Target: Pyridoxal kinase from Hemiptera, possibly one domain of it.
Target sequence: MEPARVLSIQSHVVRGYVGNKSATFPLQLLGFEVDAINSVQLSNHTGYEHFQGQILDENDLEVLFNSLRKNNLLHYSHLLTGYIGSPSFLQKVASAVKELKSINPKLRYVCDPVMGDDGKMYVPESLLPIYKETILPLADVITPNQYELELLSGRSITSVDDAWSAIESFHSKVAKL
Starting binder, a 67-residue minibinder: RRLIVFVTLNGAKKNFFDLAELMERLDEFEDDDLVVFFRESSGSSSSRRSYINGEKVPYSFKSLKKR

In silico complex, binder last:
């Protein structure tokens, strides 16, 4: 019996904690094997005056998947995704979800639909339709903040009841798929 | 098709330990459940709420499975 194994496609920082660096330890404590793809590697989070690093594009992701595929290593119980900065990368993630689920139909996709906070969108607006139309039908768990829930539902949220109604509205759409 | 929504409200921050616990227990939910977790901040404290198919339940993954 193999342990639960998470493929985690998230950001990384050298100093501090974001994305993969924040998620890995809690998962390991609960007995998950964690394979990290650091889609973004920065010196530190972007709240500092200076930050630099590298960003994987969709071709870089395919290079990694190709080798994992050739070595028969694409066996995961979970996929976890976080910050994604480009529409082409997000589309590639959607393709990866489909491939991983074809290998393991029981795979659970946990999607953090990172788009913004407090009324400010800090990713390209073109990500929103991809999340709504392509990613949501594939996801088993989503972890939006309040602003991201407003974006996904197209509704203003000022109460728990508003949040519930918003979630119910798009759940009924994805359940039909 | 089951969808689990883990929402942070009113400026609450994501808790990766709660997410990891959720990931461990995903198979405890029925395929057609809509499960919602709210994590919110109020004053000097934070609170968590959970719902299964619109019914408020105690915030515990084991209590989220309704039969």
């Amino acid at each position: 019996m193999e342990p639960a194994r998470v493929l985690s496609i998230q950001s990384h920082v050298v100093r501090g904690y974001v994305g993969n660096k924040s998620a890995t330890f809690p998962l390991q404590l609960l007995g998950f094997e964690v394979d990290a793809i650091n889609s973004v590697q920065l010196s530190n989070h972007t709240g500092y005056e200076h930050f630099q690093g590298q960003i994987l594009d969709e071709n870089d992701l395919e290079v990694l998947f190709n080798s994992l595929r050739k070595n028969n290593l694409l066996h995961y119980s979970h996929l976890l995704t976080g910050y994604i900065g480009s529409p082409s990368f997000l589309q590639k993630v959607a393709s990866a979800v489909k491939e991983l689920k074809s290998i393991n139909p029981k795979l659970r996709y946990v999607c953090d639909p990172v788009m913004g906070d407090d009324g400010k969108m800090y990713v390209p607006e073109s990500l929103l339709p991809i999340y709504k139309e392509t990613i949501l039908p594939l996801a088993d768990v989503i972890t939006p903040n309040q602003y991201e829930l407003e974006l996904l539902s197209g509704r203003s949220i000022t109460s728990v009841d508003d949040a519930w109604s918003a979630i119910e509205s798009f759940h009924s759409k994805v359940a039909k798929l | 098709r089951r969808l689990i929504v883990f929402v942070t409200l009113n400026g609450a921050k994501k808790n990766f330990f709660d997410l990891a616990e959720l990931m461990e227990r995903l198979d405890e939910f029925e395929d057609d459940d809509l499960v919602v977790f709210f994590r919110e901040s109020s004053g000097s404290s934070s609170s968590r709420r959970s719902y299964i198919n619109g019914e408020k339940v105690p915030y515990s993954f084991k209590s989220l499975k309704k039969r």

The structures and the changes in binding described here are all computed, read from how a structure prediction model rates the interface; nothing has been measured in a lab.

What happens if M23, on the binder's first helix, is cut back to alanine by the edit M23A? The predicted effect is negative, so the starting design stays the current lead. M23 packs on the target's V6, L27, H78 and V110, and its backbone hydrogen-bonds to H78. A23 keeps only the backbone bond. The likely reason is lost size: alanine is too short to fill the space among these mostly nonpolar residues. Elsewhere, the binder's L3 also loses its contact with the target's F170.

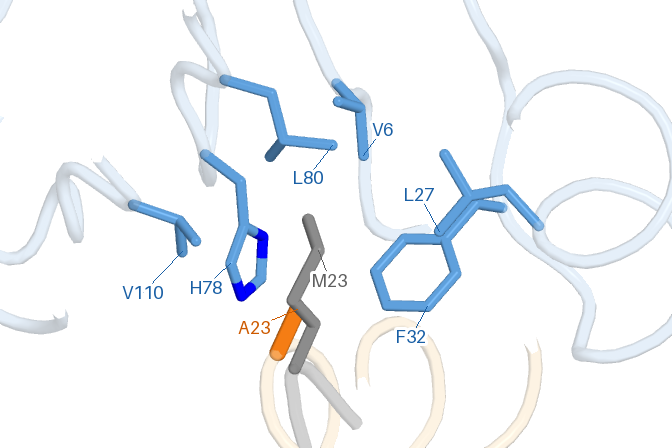
Close-up of M23A with the target's V6, L27, F32, H78, L80 and V110; the old side chain is gray, the new one orange and the target's residues blue. Throughout, dashed lines are the polar contacts of just the one model drawn; some don't hold up in repeat predictions, and the text doesn't count them.

Near the start of the same helix sits F16. How does the edit F16Q fare, trading an aromatic ring for a polar chain? It comes out ahead in the prediction, and Q16 joins the current lead. Both side chains pack on the target's S22 and A23, so the contact is kept while its chemistry changes. Perhaps a slimmer, non-aromatic chain suits these two small residues better than a broad ring. The binder's K14 also gains packing on T143, and L34 on E168.

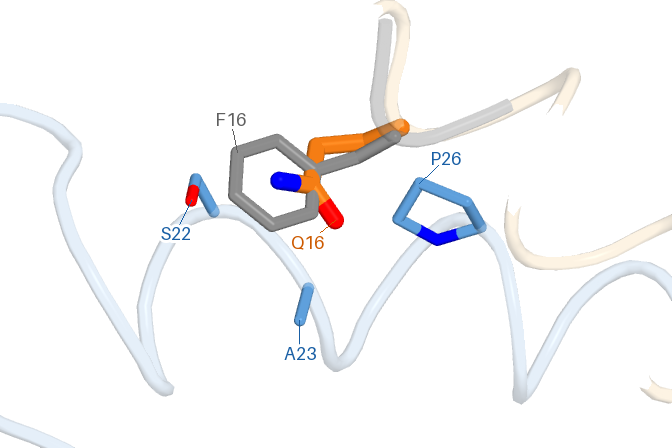
Close-up of F16Q with the target's S22, A23 and P26.

R2 lies in the loop at the binder's beginning. Does R2L, which swaps a positive charge for a nonpolar side chain, change the outlook? There is no clear predicted change, and the current lead keeps R2. That arginine packs on the target's R108 despite the like charge; L2 only grazes R108 and D140. Relief from the repulsion may roughly offset the lost packing. Nearby, the salt bridge to R108 passes from the binder's D27 to its D31, and V7 loses its contact with L149.

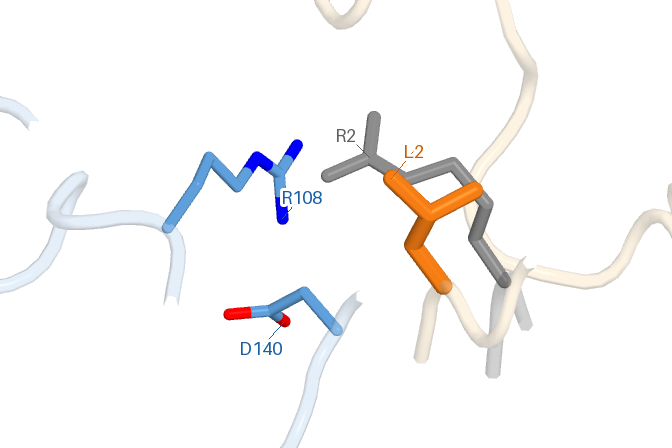
Close-up of R2L with the target's R108 and D140.

The next round makes two edits together where the first strand runs into a loop: L9A and N10L. Can the binder take both? The pair comes out behind in the prediction, and neither edit is kept. L9 packs on the target's Q146, which A9 merely brushes, along with N145. N10 gives Q146 a backbone hydrogen bond; L10 packs on Q146 instead, without that bond. Losing a polar link to a polar residue may hurt, but this round can't say which edit is responsible. V7 also loses L149, and L34 loses E168.

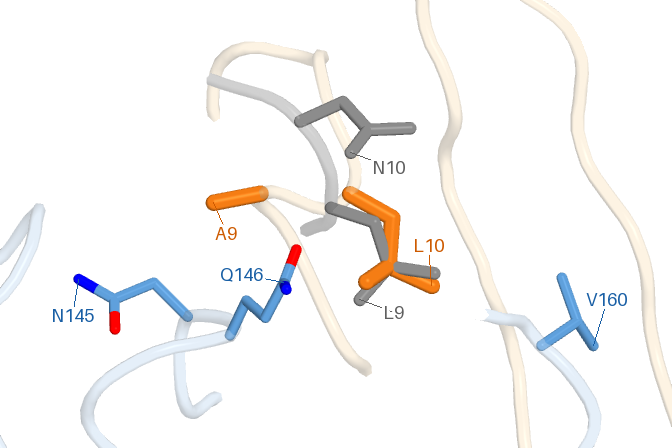
Close-up of L9A and N10L with the target's N145, Q146 and V160.

L3 opens the first strand. What does L3V do, shortening the side chain while keeping it nonpolar? The prediction stays about level, so L3 remains. L3 packs on the target's F170 and H171, and V3 holds only H171. Valine is still greasy, which may be enough here. Around it, L34 loses W164 and E168, and R1 comes close to the like-charged K101, yet the rating barely moves.

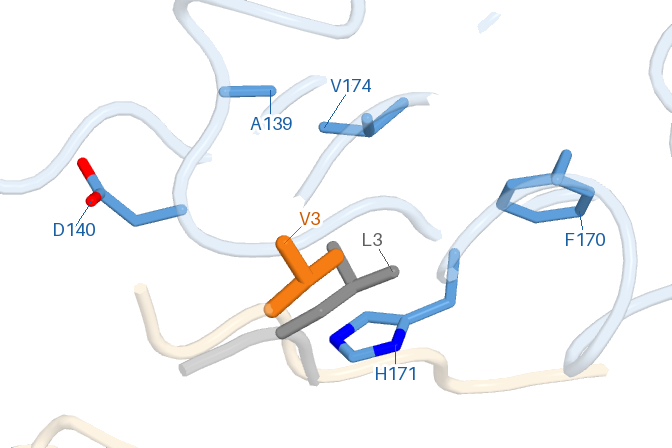
Close-up of L3V with the target's A139, D140, F170, H171 and V174.

Another round pairs E24L, on the first helix, with F38G, on the second strand. What comes of removing a charge at one site and a whole side chain at the other? Again there is no clear predicted difference, and both edits are dropped. L24 packs on the target's F32 just as E24 does. F38 packs on V160, A163 and I167, whereas G38 has no steady contact. The binder's L3 picks up A139, D140 and V141, which may make up for part of the loss, though E24L could also be masking a cost.

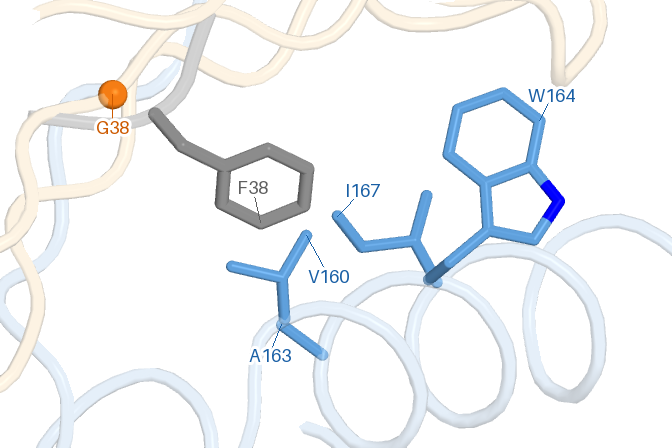
Close-up of F38G with the target's V160, A163, W164 and I167.

Back on the first strand, how does the binder respond to I4G, which removes the side chain entirely? This is a predicted loss, and I4 stays. The backbone hydrogen bonds with the target's D140 and I142 survive, but packing on V141 disappears. That suggests the strand pairing alone is not enough, and that a nonpolar side chain is needed against nonpolar V141. L34 also loses W164 and E168.

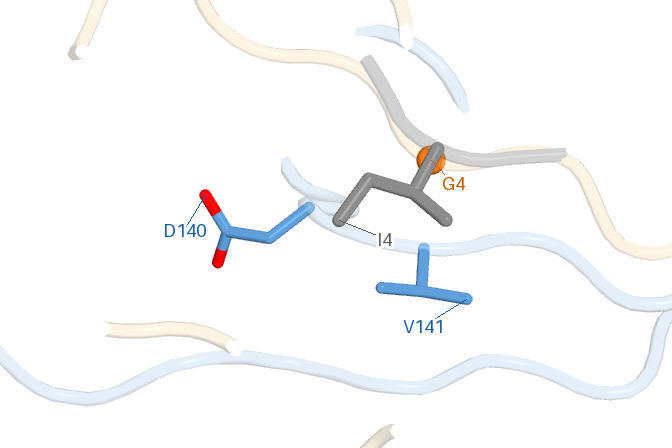
Close-up of I4G with the target's D140 and V141.

Position 38 returns, this time as F38K. Can a long, charged chain stand in for the aromatic ring? The prediction calls it roughly even, and F38 stays in the current lead. K38 keeps V160 but gives up A163 and I167. L3 moves from F170 and H171 to A139, D140 and V141, and M23 loses its backbone bond to H78. Lysine's long carbon chain can still lie against a nonpolar residue, which may soften the change.

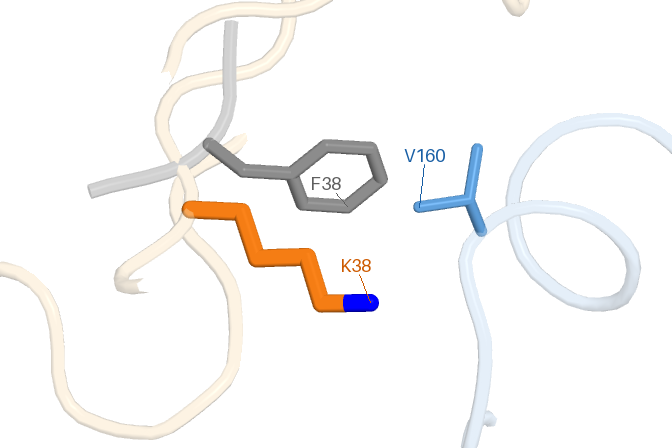
Close-up of F38K with the target's V160, the old binder laid onto the new pose.

What if two side chains are changed for other nonpolar ones at once, with I4V on the strand and Q16M on the helix? The pair lands level with the current lead, which is left as it is. V4 keeps both the backbone bonds to the target's D140 and I142 and the packing on V141. M16 packs on S22 and A23, as Q16 does. Valine resembles isoleucine closely, and methionine, like glutamine, is slim and flexible, so the even result is unsurprising.

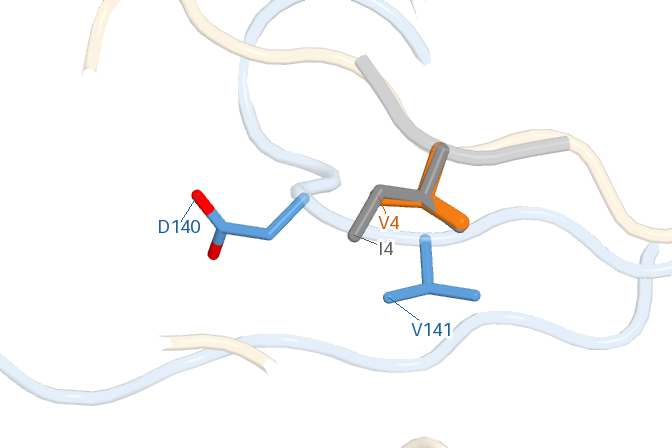
Close-up of I4V with the target's D140 and V141.

In the middle of the first strand, how does F6E turn out, putting an acid where an aromatic ring was? The predicted effect is positive, and E6 enters the current lead. The backbone hydrogen bonds with the target's I142 remain, while F6's packing on T143 is lost, as is L34's on E168. Fewer contacts and a better rating do not fit together easily; the contacts leave this gain unexplained.

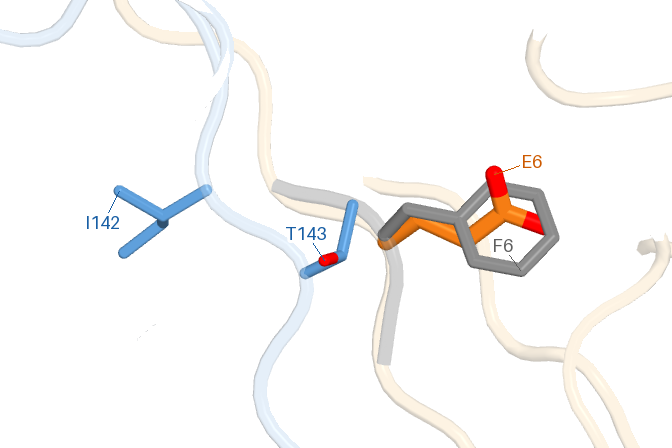
Close-up of F6E with the target's I142 and T143.

L26 sits farther along the first helix. What does L26A cost, if anything? Nothing clear in the prediction, though L26 is retained. L26 packs on the target's R108 and V141; A26 has no steady contact, and L3 loses F170. This packing may contribute little, since one of its two partners is a charged arginine.

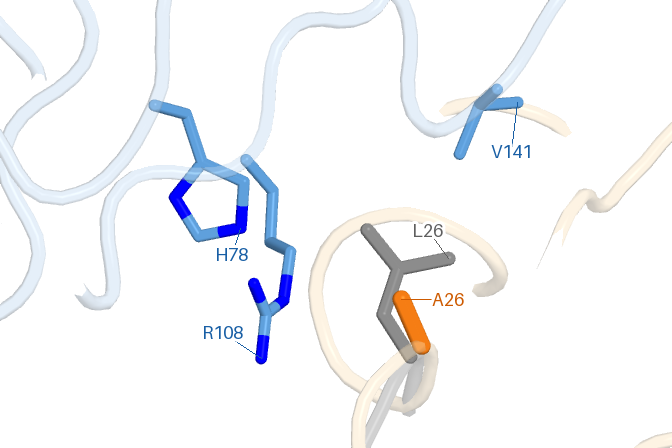
Close-up of L26A with the target's H78, R108 and V141.

Now E6F restores the phenylalanine, accompanied by R48L on the third strand. Where does this pair leave the binder? It is a predicted gain, and F6 and L48 both go into the current lead. F6 recovers its packing on the target's T143 and keeps the backbone bonds with I142. Neither R48 nor L48 has a steady target contact, and L3 loses F170. Since F6 rated behind E6 when R48 was present, R48L may matter, but no round tests it alone.

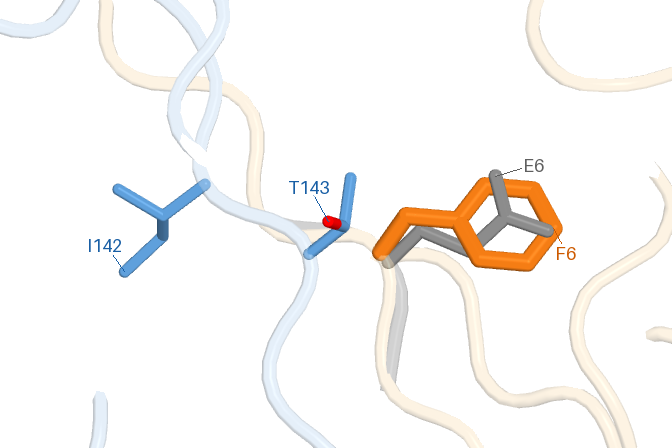
Close-up of E6F with the target's I142 and T143.

L9A now comes back by itself, with N10 left in place. How does it do? It draws about even, and L9 stays. A9 just touches the target's N145 and no longer packs on Q146. N10 exchanges its backbone bond to Q146 for side-chain bonds to the backbones of Q146 and Y147, and it packs on D118; F38 loses I167. Polar N10 may be compensating, which casts suspicion for the earlier paired loss on N10L, or on the combination.

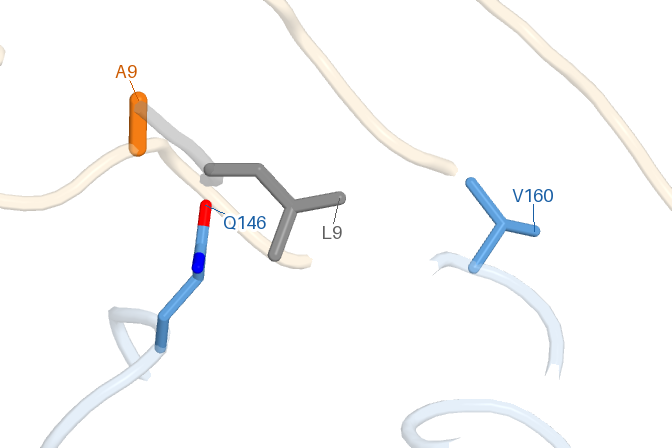
Close-up of L9A with the target's Q146 and V160.

If alanine is small for position 23, what about something bulkier, M23F? It comes out behind in the prediction, and M23 holds its place. F23 packs on all four of M23's partners, V6, L27, H78 and V110, and adds F32 and L80, but the backbone bond to H78 is gone. More contact does not bring a better rating here. A stiff ring may fit this site less comfortably than methionine's flexible chain.

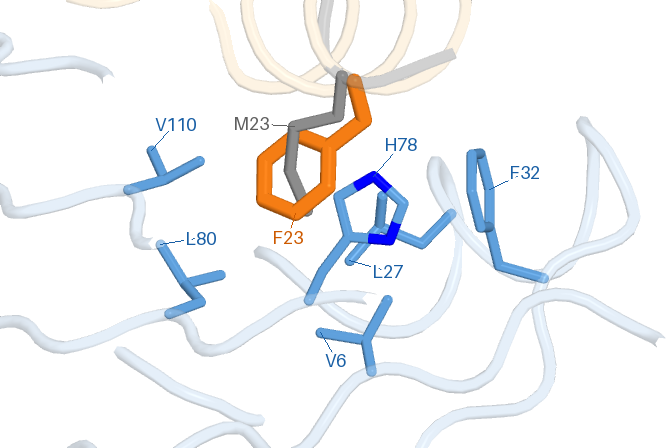
Close-up of M23F with the target's V6, L27, F32, H78, L80 and V110.

One more pair: L22I on the first helix and L34E on the second strand. What follows from a subtle swap joined to a new negative charge? A predicted loss, and both edits are rejected. L22 hardly meets the target's V141, and I22 has no steady contact. L34 packs on W164, I167 and H171; E34 keeps only H171, and R49 loses V160. A charge beside nonpolar W164 and I167 is a plausible cause, though the edits are not separated.

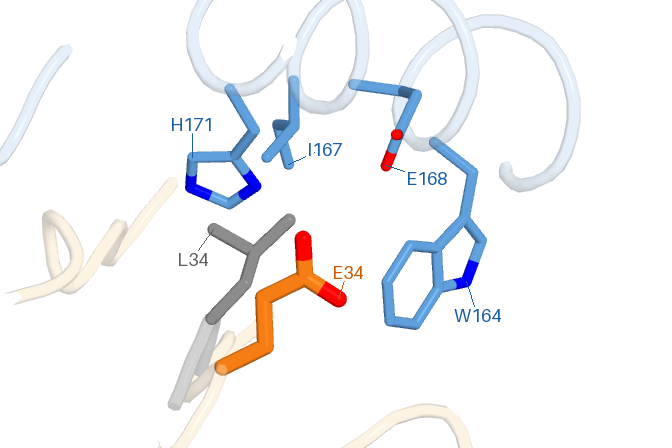
Close-up of L34E with the target's W164, I167, E168 and H171.

The current lead at this point is the overall best. It carries F16Q and R48L relative to the start, with F6 restored, and is predicted to be far better than the starting design.

Final binder: RRLIVFVTLNGAKKNQFDLAELMERLDEFEDDDLVVFFRESSGSSSSLRSYINGEKVPYSFKSLKKR

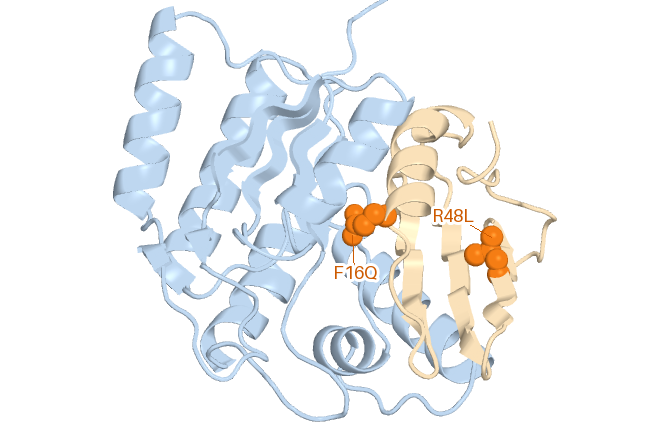
The whole final complex, with the target pale blue, the binder pale orange, and the side chains that differ from the start as orange spheres.

What does this target want from a binder? The predictions favor a first strand that pairs with the target's D140 to Q146 through its backbone, with a branched nonpolar side chain at position 4 against V141: valine serves about as well as isoleucine, glycine does not. At position 23, they favor a flexible, medium-sized nonpolar chain among V6, L27, H78 and V110, since both alanine and phenylalanine rate worse. Position 16, facing S22 and A23, prefers glutamine to phenylalanine, and methionine looks comparable, though it was tried alongside I4V.

Position 34 probably needs a nonpolar side chain by W164 and I167, and N10 is probably best left polar near Q146; both lessons come from paired edits. Positions 2, 3, 9, 26 and 38 tolerate the changes tried, so their contacts seem less decisive. Position 6 remains open, because glutamate and phenylalanine each win in a different setting, and the value of L48 is untested on its own. What to avoid is stripping the side chain at 4 or 23, crowding 23 with a ring, and assuming that more contacts mean a better binder.